# Questions on a minibinder for a Chitinophagaceae redoxin

Target, a redoxin domain-containing protein from Chitinophagaceae (possibly one domain of it): MQKLSLLLIASLVFSFSYAQPAVGANAKEISLPNAAGKTISLSSLKGKMVLIDFWASWCGPCRRTVPSLKKIYSAYHSKGFEVYSISLDNDANDWKLAMKEDKISWPSVLDIKGDYAGPWEVNFIPNTFLLDTKGKILAINPSHQELEKMLKDGLK

Starting design, a 67-residue minibinder: EEEDLNSARRFMRYYFERYKNKKGFKESFQYFMREQEKRLGKEALLRVVLELDEEFREYFIKNYLLA

This is the structural model for those sequences.
């Protein structure tokens, strides 16, 4: 009974965990071009705690979070925090203008083909995923207060 | 609030345009719209959908409201 129940639970967890990004899972690879056309892969940021940030230039709520995120970035970047910013814009010029207006300096890439929002179950924006230094998802859509606490705890 | 609804409307348009021709879209759309309804509430969702184009509205009526 117990052995059979454990096998059934493990089988169900395996099936569901592979199909969706979840806390505790390893983040799937993302490889997208930055404004200069250079591909930046998510895996190139391993060793740092990474906030993946799905946004768009036309997303007011996204743009409104930028000042607070810039303060956190300033405080934790040198300690091993990075942002991997993924734009869903259809027009690269809108994306580049928004980055200039908001003075965004963290790694920023464009998903012009729309390859990643669906597989990552991004059903709204802003939508964020915090990774540990090994690329495991620690939190989905943490508040900036929660983000700061996790950075303190994880970046001694 | 109005800015949040505008962002939701533009994301719904983005989602529909990107995925409407993918296999299994009907079920994906129903799931997506349920998630929007949970976030916005029914009245706000309907208000946003009325501002989307005719193709979106017709699909929503057929496959979400009447399904």
């Amino acid at each position: 009974m117990q052995k059979l129940s454990l096998l059934l639970i493990a089988s169900l967890v395996f099936s569901f965990s592979y199909a969706q990004p979840a806390v505790g899972a390893n983040a799937k690879e993302i490889s997208l071009p930055n404004a200069a056309g250079k591909t930046i892969s998510l895996s190139s940021l391993k060793g740092k705690m990474v906030l993946i940030d799905f946004w768009a230039s036309w997303c007011g709520p996204c743009r409104r979070t930028v000042p607070s995120l810039k303060k956190i970035y300033s405080a934790y970047h040198s300690k091993g925090f990075e942002v991997y910013s993924i734009s869903l814009d259809n027009d690269a010029n809108d994306w580049k203008l928004a980055m200039k207006e908001d003075k965004i300096s963290w790694p920023s890439v464009l998903d012009i083909k729309g390859d990643y929002a669906g597989p990552w179950e991004v059903n709204f924006i802003p939508n964020t995923f915090l990774l540990d230094t090994k690329g495991k998802i620690l939190a989905i859509n943490p508040s900036h207060q929660e983000l700061e606490k996790m950075l303190k705890d994880g970046l001694k | 609030e109005e800015e949040d609804l505008n962002s939701a409307r533009r994301f719904m348009r983005y989602y529909f345009e990107r995925y409407k021709n993918k296999k299994g879209f009907k079920e994906s759309f129903q799931y997506f719209m349920r998630e929007q309804e949970k976030r916005l509430g029914k009245e706000a969702l309907l208000r946003v959908v009325l501002e989307l184009d005719e193709e979106f509205r017709e699909y929503f009526i057929k496959n979400y409201l009447l399904a």

The site includes the target's Trp58 loop, the helix bearing Gly60, Pro61 and Arg64, a loop with Leu88 and Asn90, and the stretch from Asp111 to Ile125. The binder faces it with helices 1 and 2.

Every structure and binding outcome here is computed, and none comes from an experiment. Each candidate makes one or more swaps in the template, the best binder so far, and is compared with it.

## Y14F/Y19F/F32A

The binder's Tyr14 rests on target Leu88, Tyr19 hydrogen-bonds to the backbone of target Gly114 and Gly118, and Phe32 touches target Asn123. What does Y14F/Y19F/F32A do?

Prediction: The candidate ranks worse and cannot be placed reliably on the target. Phenylalanine lacks the hydroxyl for Tyr19's hydrogen bonds and alanine offers little surface, so either loss may contribute. The starting design remains the template.

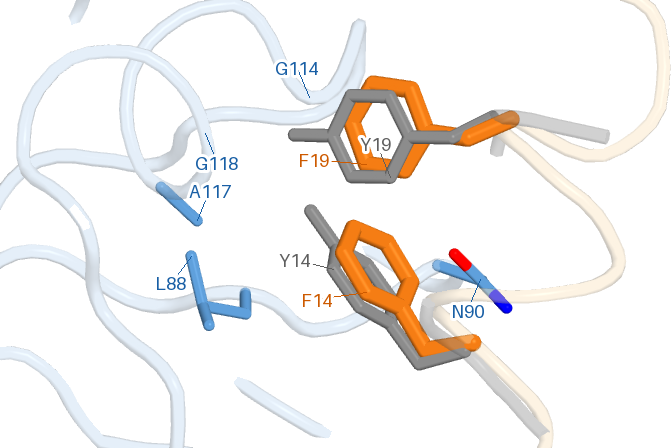
Y19F and Y14F, laid onto the template's pose near target Leu88, Gly114 and Gly118, with old side chains gray, new ones orange and target residues blue. Here and below, any dashes link polar atoms that lie close in one sampled model; the text goes by what most predictions agree on, which may be fewer bonds.

## Y19L/E35H

The binder's Tyr19 bonds to the target backbone, while Glu35 only grazes target Asn123. How does Y19L/E35H fare?

Prediction: This pair is predicted to destabilize the complex greatly, and no dependable binding mode emerges. Leucine's side chain cannot donate a hydrogen bond, a plausible cause, although His35 may share the blame.

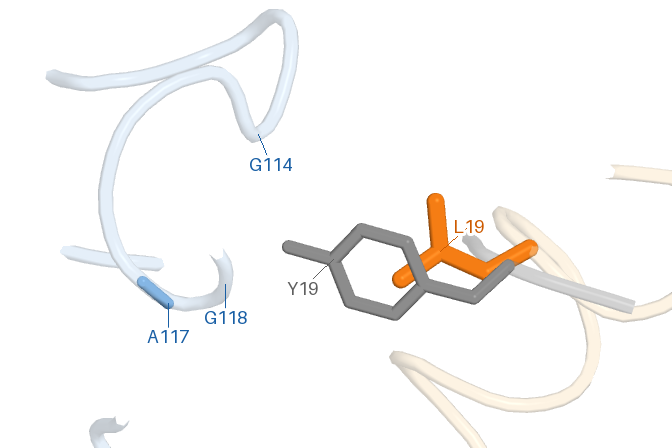
Y19L, laid onto the template's pose beside target Gly114, Ala117 and Gly118.

## D4E/R10Y/R39K

The binder's Asp4 forms a salt bridge with target Arg64, and Arg10 and Arg39 lie against target Trp58 and Phe124, respectively. What follows from D4E/R10Y/R39K?

Prediction: The candidate ranks worse, with its position on the target uncertain. Two swaps preserve charge, while R10Y removes a cation beside an aromatic ring, but their effects cannot be separated.

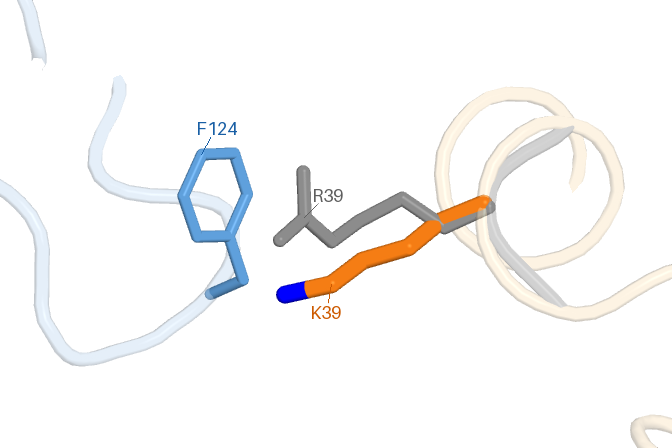
R39K, laid onto the template's pose next to target Phe124.

## F32M/L45V

The binder's Phe32 touches target Asn123, and Leu45, in helix 3, has no lasting contact with the target. What comes of F32M/L45V?

Prediction: The modelled interface improves, and both swaps enter the template. Met32 still touches Asn123, Val45 stays off the interface, and binder Ser7 gains contact with target Cys59. Flexible methionine may settle more easily than a ring, or valine may adjust the binder's fold.

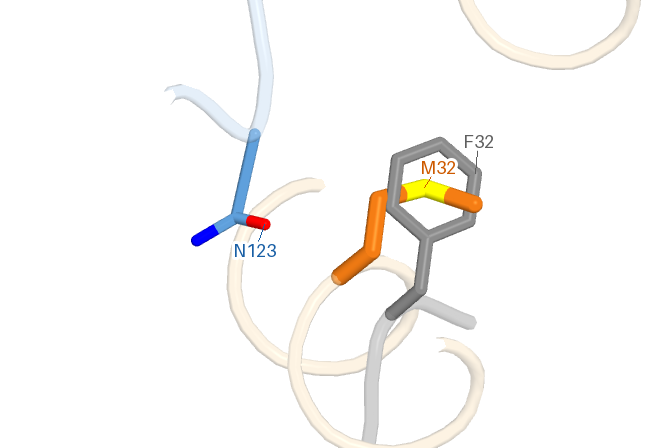
F32M beside target Asn123.

## F11H

The binder's Phe11 sits among target Trp58, Leu88, Val122, Asn123, Phe124 and Ile125. What happens with F11H?

Prediction: The candidate ranks far worse, and the model finds no convincing placement. This pocket is largely hydrophobic and probably offers little compensation for burying histidine's polar nitrogens.

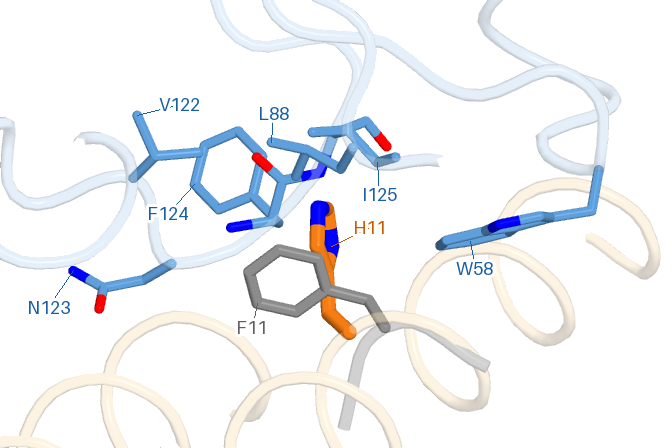
F11H, laid onto the template's pose among target Trp58, Leu88, Phe124 and Ile125.

## F11L/E27Q

The binder's Phe11 occupies that pocket, while Glu27, in helix 2, brushes the target's Tyr18. What is the effect of F11L/E27Q?

Prediction: A large destabilization of the complex is predicted, with no trustworthy pose to inspect. Leucine is hydrophobic but smaller and not flat, suggesting that the pocket also selects for shape. A contribution from Gln27 cannot be excluded.

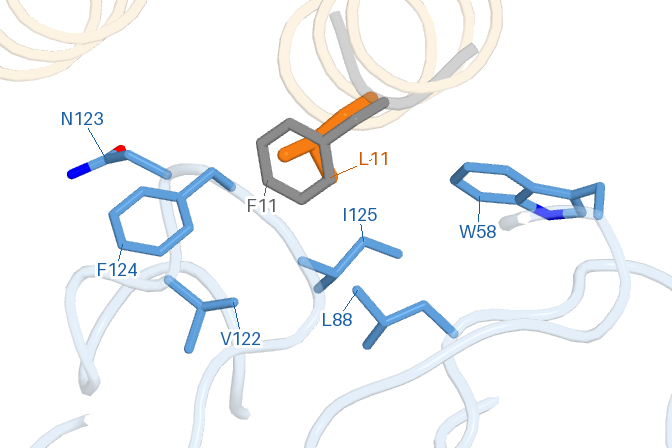
F11L with target Trp58, Leu88, Val122, Phe124 and Ile125.

## Y31K

The binder's Tyr31, in helix 2, leans against target Asn123. How does Y31K compare?

Prediction: The modelled interface improves greatly, and Lys31 joins the template. It forms a salt bridge with target Glu121, while binder Glu3 picks up contact with target Gly60. A long, positive side chain apparently makes use of a negative charge that tyrosine left unpaired.

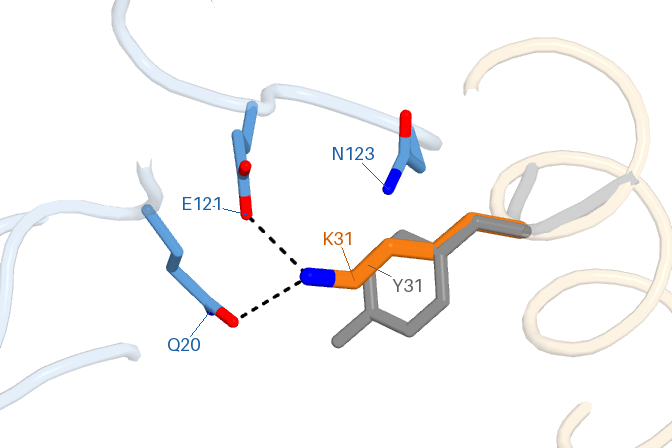
Y31K near target Gln20, Glu121 and Asn123, with the old binder laid onto the new pose.

## R10K/Y14W

The binder's Arg10 meets target Trp58, and Tyr14 meets target Leu88. Where does R10K/Y14W rank?

Prediction: It ranks about level with the template, which is retained. Lys10 keeps the Trp58 contact. Trp14 touches target Trp58, Leu88, Gly114 and Ala117 and hydrogen-bonds to the Leu88 backbone. Binder Arg18 and Tyr19 gain contacts, but Phe11 loses target Leu88 and Tyr19 loses target Ala117, so gains and losses may cancel.

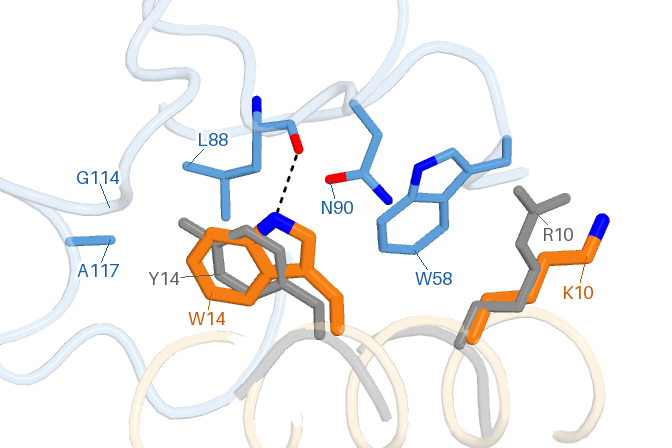
Y14W and R10K near target Trp58, Leu88, Gly114 and Ala117.

## R39H

The binder's Arg39 lies against target Phe124. What does R39H do there?

Prediction: The modelled interface is essentially unchanged in quality, and the template keeps arginine. His39 also touches Phe124, so a flat side-chain group may be enough here without a full positive charge.

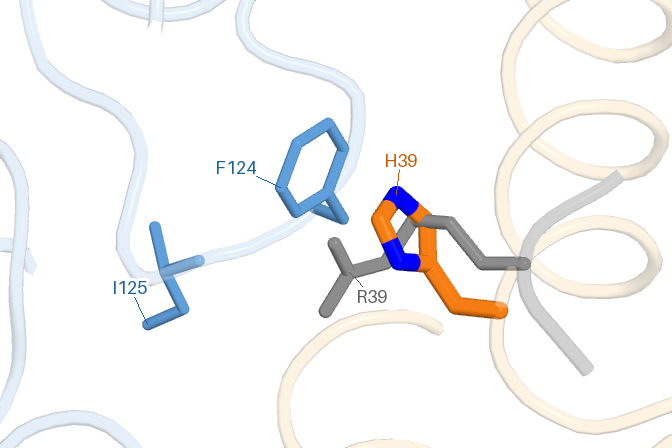
R39H beside target Phe124 and Ile125.

## Y15N/E35T

The binder's Tyr15 skims target Val122 and Asn123. In the current template, Glu35 hydrogen-bonds to target Asn123 and touches it and Phe124. How does Y15N/E35T turn out?

Prediction: The modelled interface deteriorates. Asn15 makes no steady contact, Thr35 keeps touching both residues but lacks the hydrogen bond, and binder Tyr19 loses target Ala117. Both replacements are shorter, and either may fall short of the target loop.

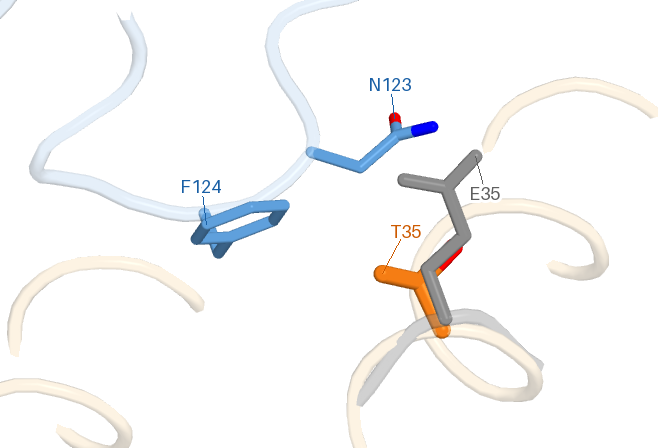
E35T next to target Asn123 and Phe124.

## D4I/Y14W/Q36N

The binder's Asp4 touches target Pro61 and pairs with Arg64, Tyr14 rests on target Leu88, and Gln36 hydrogen-bonds to the backbone of target Asn123. What results from D4I/Y14W/Q36N?

Prediction: The combination is predicted to stabilize the complex, and all three swaps pass into the template. Ile4 gives up the salt bridge and only grazes Pro61 and Arg64, while Asn36 preserves its backbone bond. Trp14 bonds to the Leu88 backbone and extends to target Gly114 and Ala117, and this time binder Phe11 keeps Leu88. The larger ring and its NH donor may help, but Y14W brought no net gain alongside R10K, so it cannot take sole credit.

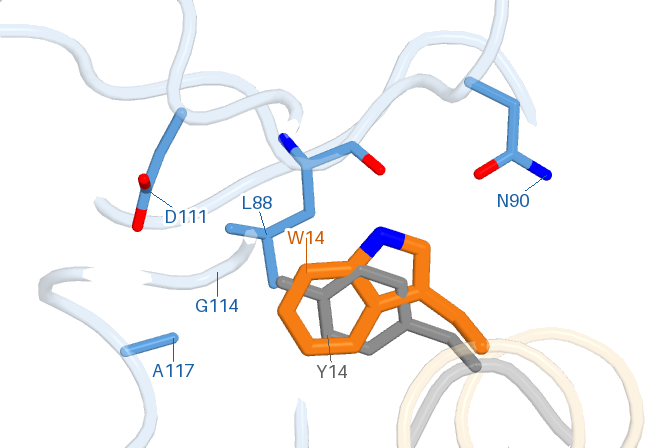
Y14W among target Leu88, Asn90, Gly114 and Ala117.

## Y19P

The binder's Tyr19 touches target Gly114 and Gly118 and bonds to their backbone. What is the outcome of Y19P?

Prediction: The modelled interface deteriorates sharply. Pro19 has no stable target contact, and neighbouring Arg18 loses its hold on target Asn90, Ile112 and Lys113. Proline cannot donate a hydrogen bond and probably distorts helix 1 as well, which would explain why the damage spreads.

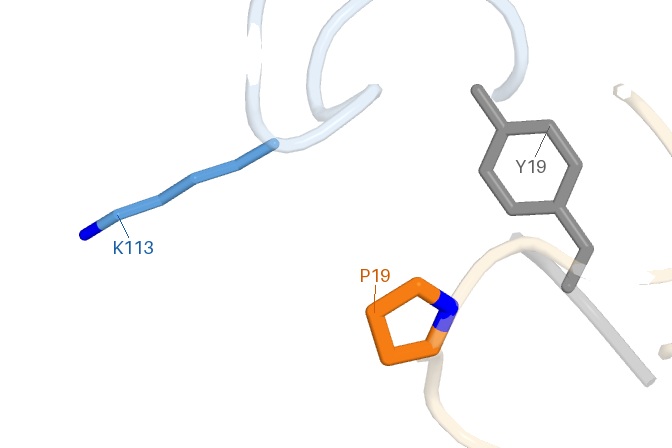
Y19P near target Lys113, with the old binder laid onto the new pose.

## E3R/M32L

The binder's Glu3 touches target Gly60 and forms a salt bridge with Arg64, while Met32 contacts target Asn123. How does E3R/M32L perform?

Prediction: These swaps are predicted to destabilize the complex. Arg3 puts a positive charge close to Arg64, making repulsion a likely factor. Leu32 still touches Asn123, but binder Glu35 loses its hydrogen bond there, so both swaps could matter.

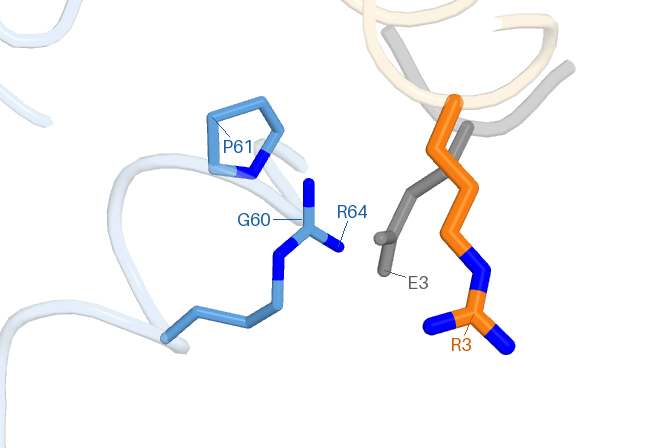
E3R near target Gly60, Pro61 and Arg64.

## Y19Q

The binder's Tyr19 reaches the backbone of target Gly114 and Gly118 with its hydroxyl. What does Y19Q bring?

Prediction: The ranking hardly moves, and tyrosine stays. Gln19 keeps a hydrogen bond to Gly114, and binder Lys22 gains a salt bridge with target Asp115, perhaps offsetting the lost Gly118 contact. Since phenylalanine, leucine and proline all appear in poorer candidates, a hydrogen-bond donor may matter more here than a ring.

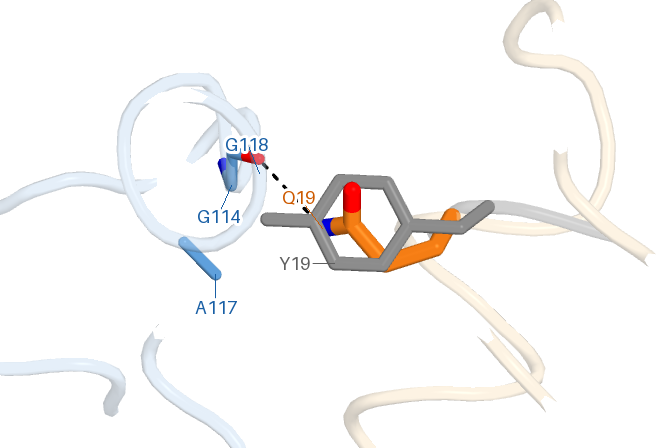
Y19Q beside target Gly114, Ala117 and Gly118.

## E3Q/R10T/F11L

The binder's Glu3 pairs with target Arg64, Arg10 contacts target Trp58, and Phe11 fills the adjoining pocket. Where does E3Q/R10T/F11L land?

Prediction: It ranks far worse. Gln3 trades the salt bridge for a hydrogen bond, Thr10 still touches Trp58, and Leu11 misses target Leu88 and Val122. Elsewhere, binder Trp14 gains a bond to target Asn90, but Glu35 loses target Asn123 and Arg18 loses target Lys113. An underfilled pocket fits both F11L candidates, though neither isolates that swap.

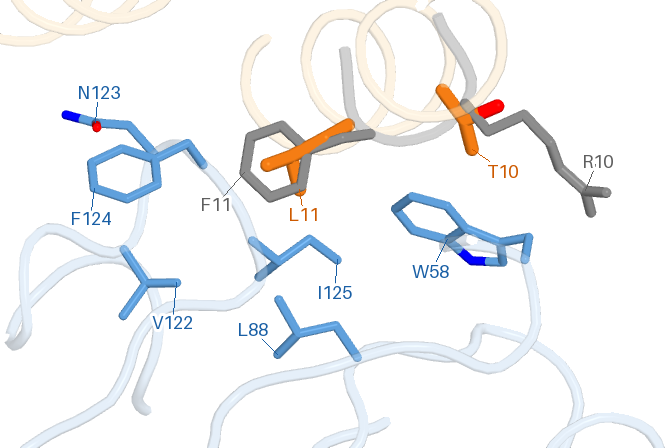
F11L and R10T near target Trp58, Leu88, Val122 and Phe124.

## E3Y/F11S/M32Y

The binder's Glu3, Phe11 and Met32 meet target Arg64, the hydrophobic pocket and Asn123, respectively. What happens with E3Y/F11S/M32Y?

Prediction: The complex is predicted to be greatly destabilized, and its arrangement is uncertain. Small, polar serine would leave the pocket mostly empty. The lost charge at position 3 and added bulk at position 32 may compound this.

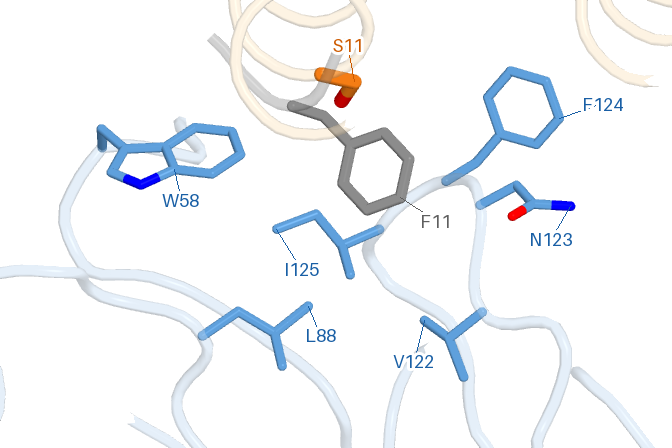
F11S with target Trp58, Leu88, Phe124 and Ile125.

## R18Y

The binder's Arg18 hydrogen-bonds to target Asn90 and the Ile112 backbone, and touches Lys113. How does R18Y rank?

Prediction: It ranks worse, so arginine stays. Tyr18 of the binder keeps both hydrogen bonds and touches target Asn90, Ile112, Lys113 and Gly114, while binder Tyr19 loses its packing against Gly114. These contacts do not clearly explain the decline, though arginine's charge or flexibility may matter.

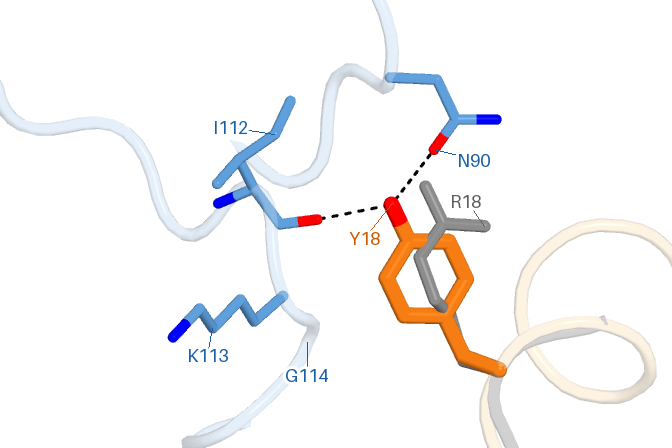
R18Y among target Asn90, Ile112, Lys113 and Gly114.

## The final template

The best design is the D4I/Y14W/Q36N candidate, which also carries F32M/L45V and Y31K. It ranks far better than the start, and its interface is predicted with confidence.

Final sequence: EEEILNSARRFMRWYFERYKNKKGFKESFQKMMRENEKRLGKEAVLRVVLELDEEFREYFIKNYLLA

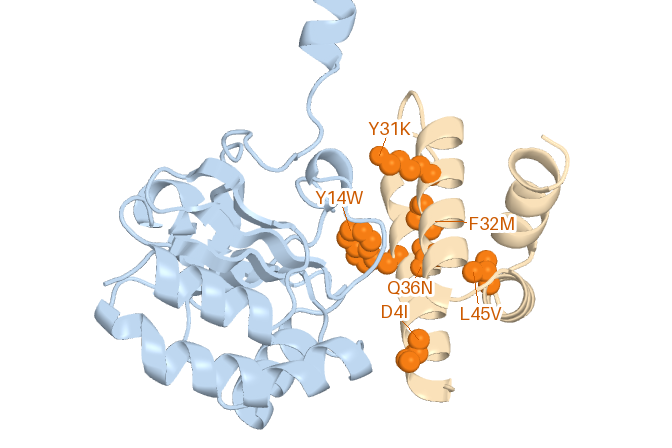
The whole final complex, with the target pale blue, the binder pale orange and side chains that differ from the start as orange spheres.

## What does this target want from a binder?

On binder helix 1, the predictions favor phenylalanine at position 11, filling the target pocket around Trp58, Leu88 and Phe124. They favor arginine at 18 for target Asn90 and Ile112, and a donor such as tyrosine or glutamine at 19 for the target's Gly114 backbone. Tryptophan is accommodated at 14. An acid at 3 suits target Arg64, whereas the acid at 4 appears dispensable.

On helix 2, the clearest predicted gain comes from lysine at 31, opposite target Glu121. Met32, Glu35 and Asn36 of the binder surround target Asn123, the latter two hydrogen-bonding to it, although none is tested alone. Arginine or histidine serves at 39, against target Phe124.

The predictions argue against smaller or polar side chains at 11, tyrosine at 18 and proline at 19. Less certainly, they discourage nonpolar replacements at 19 and positive charge facing target Arg64. Additional contacts alone do not ensure a better predicted complex.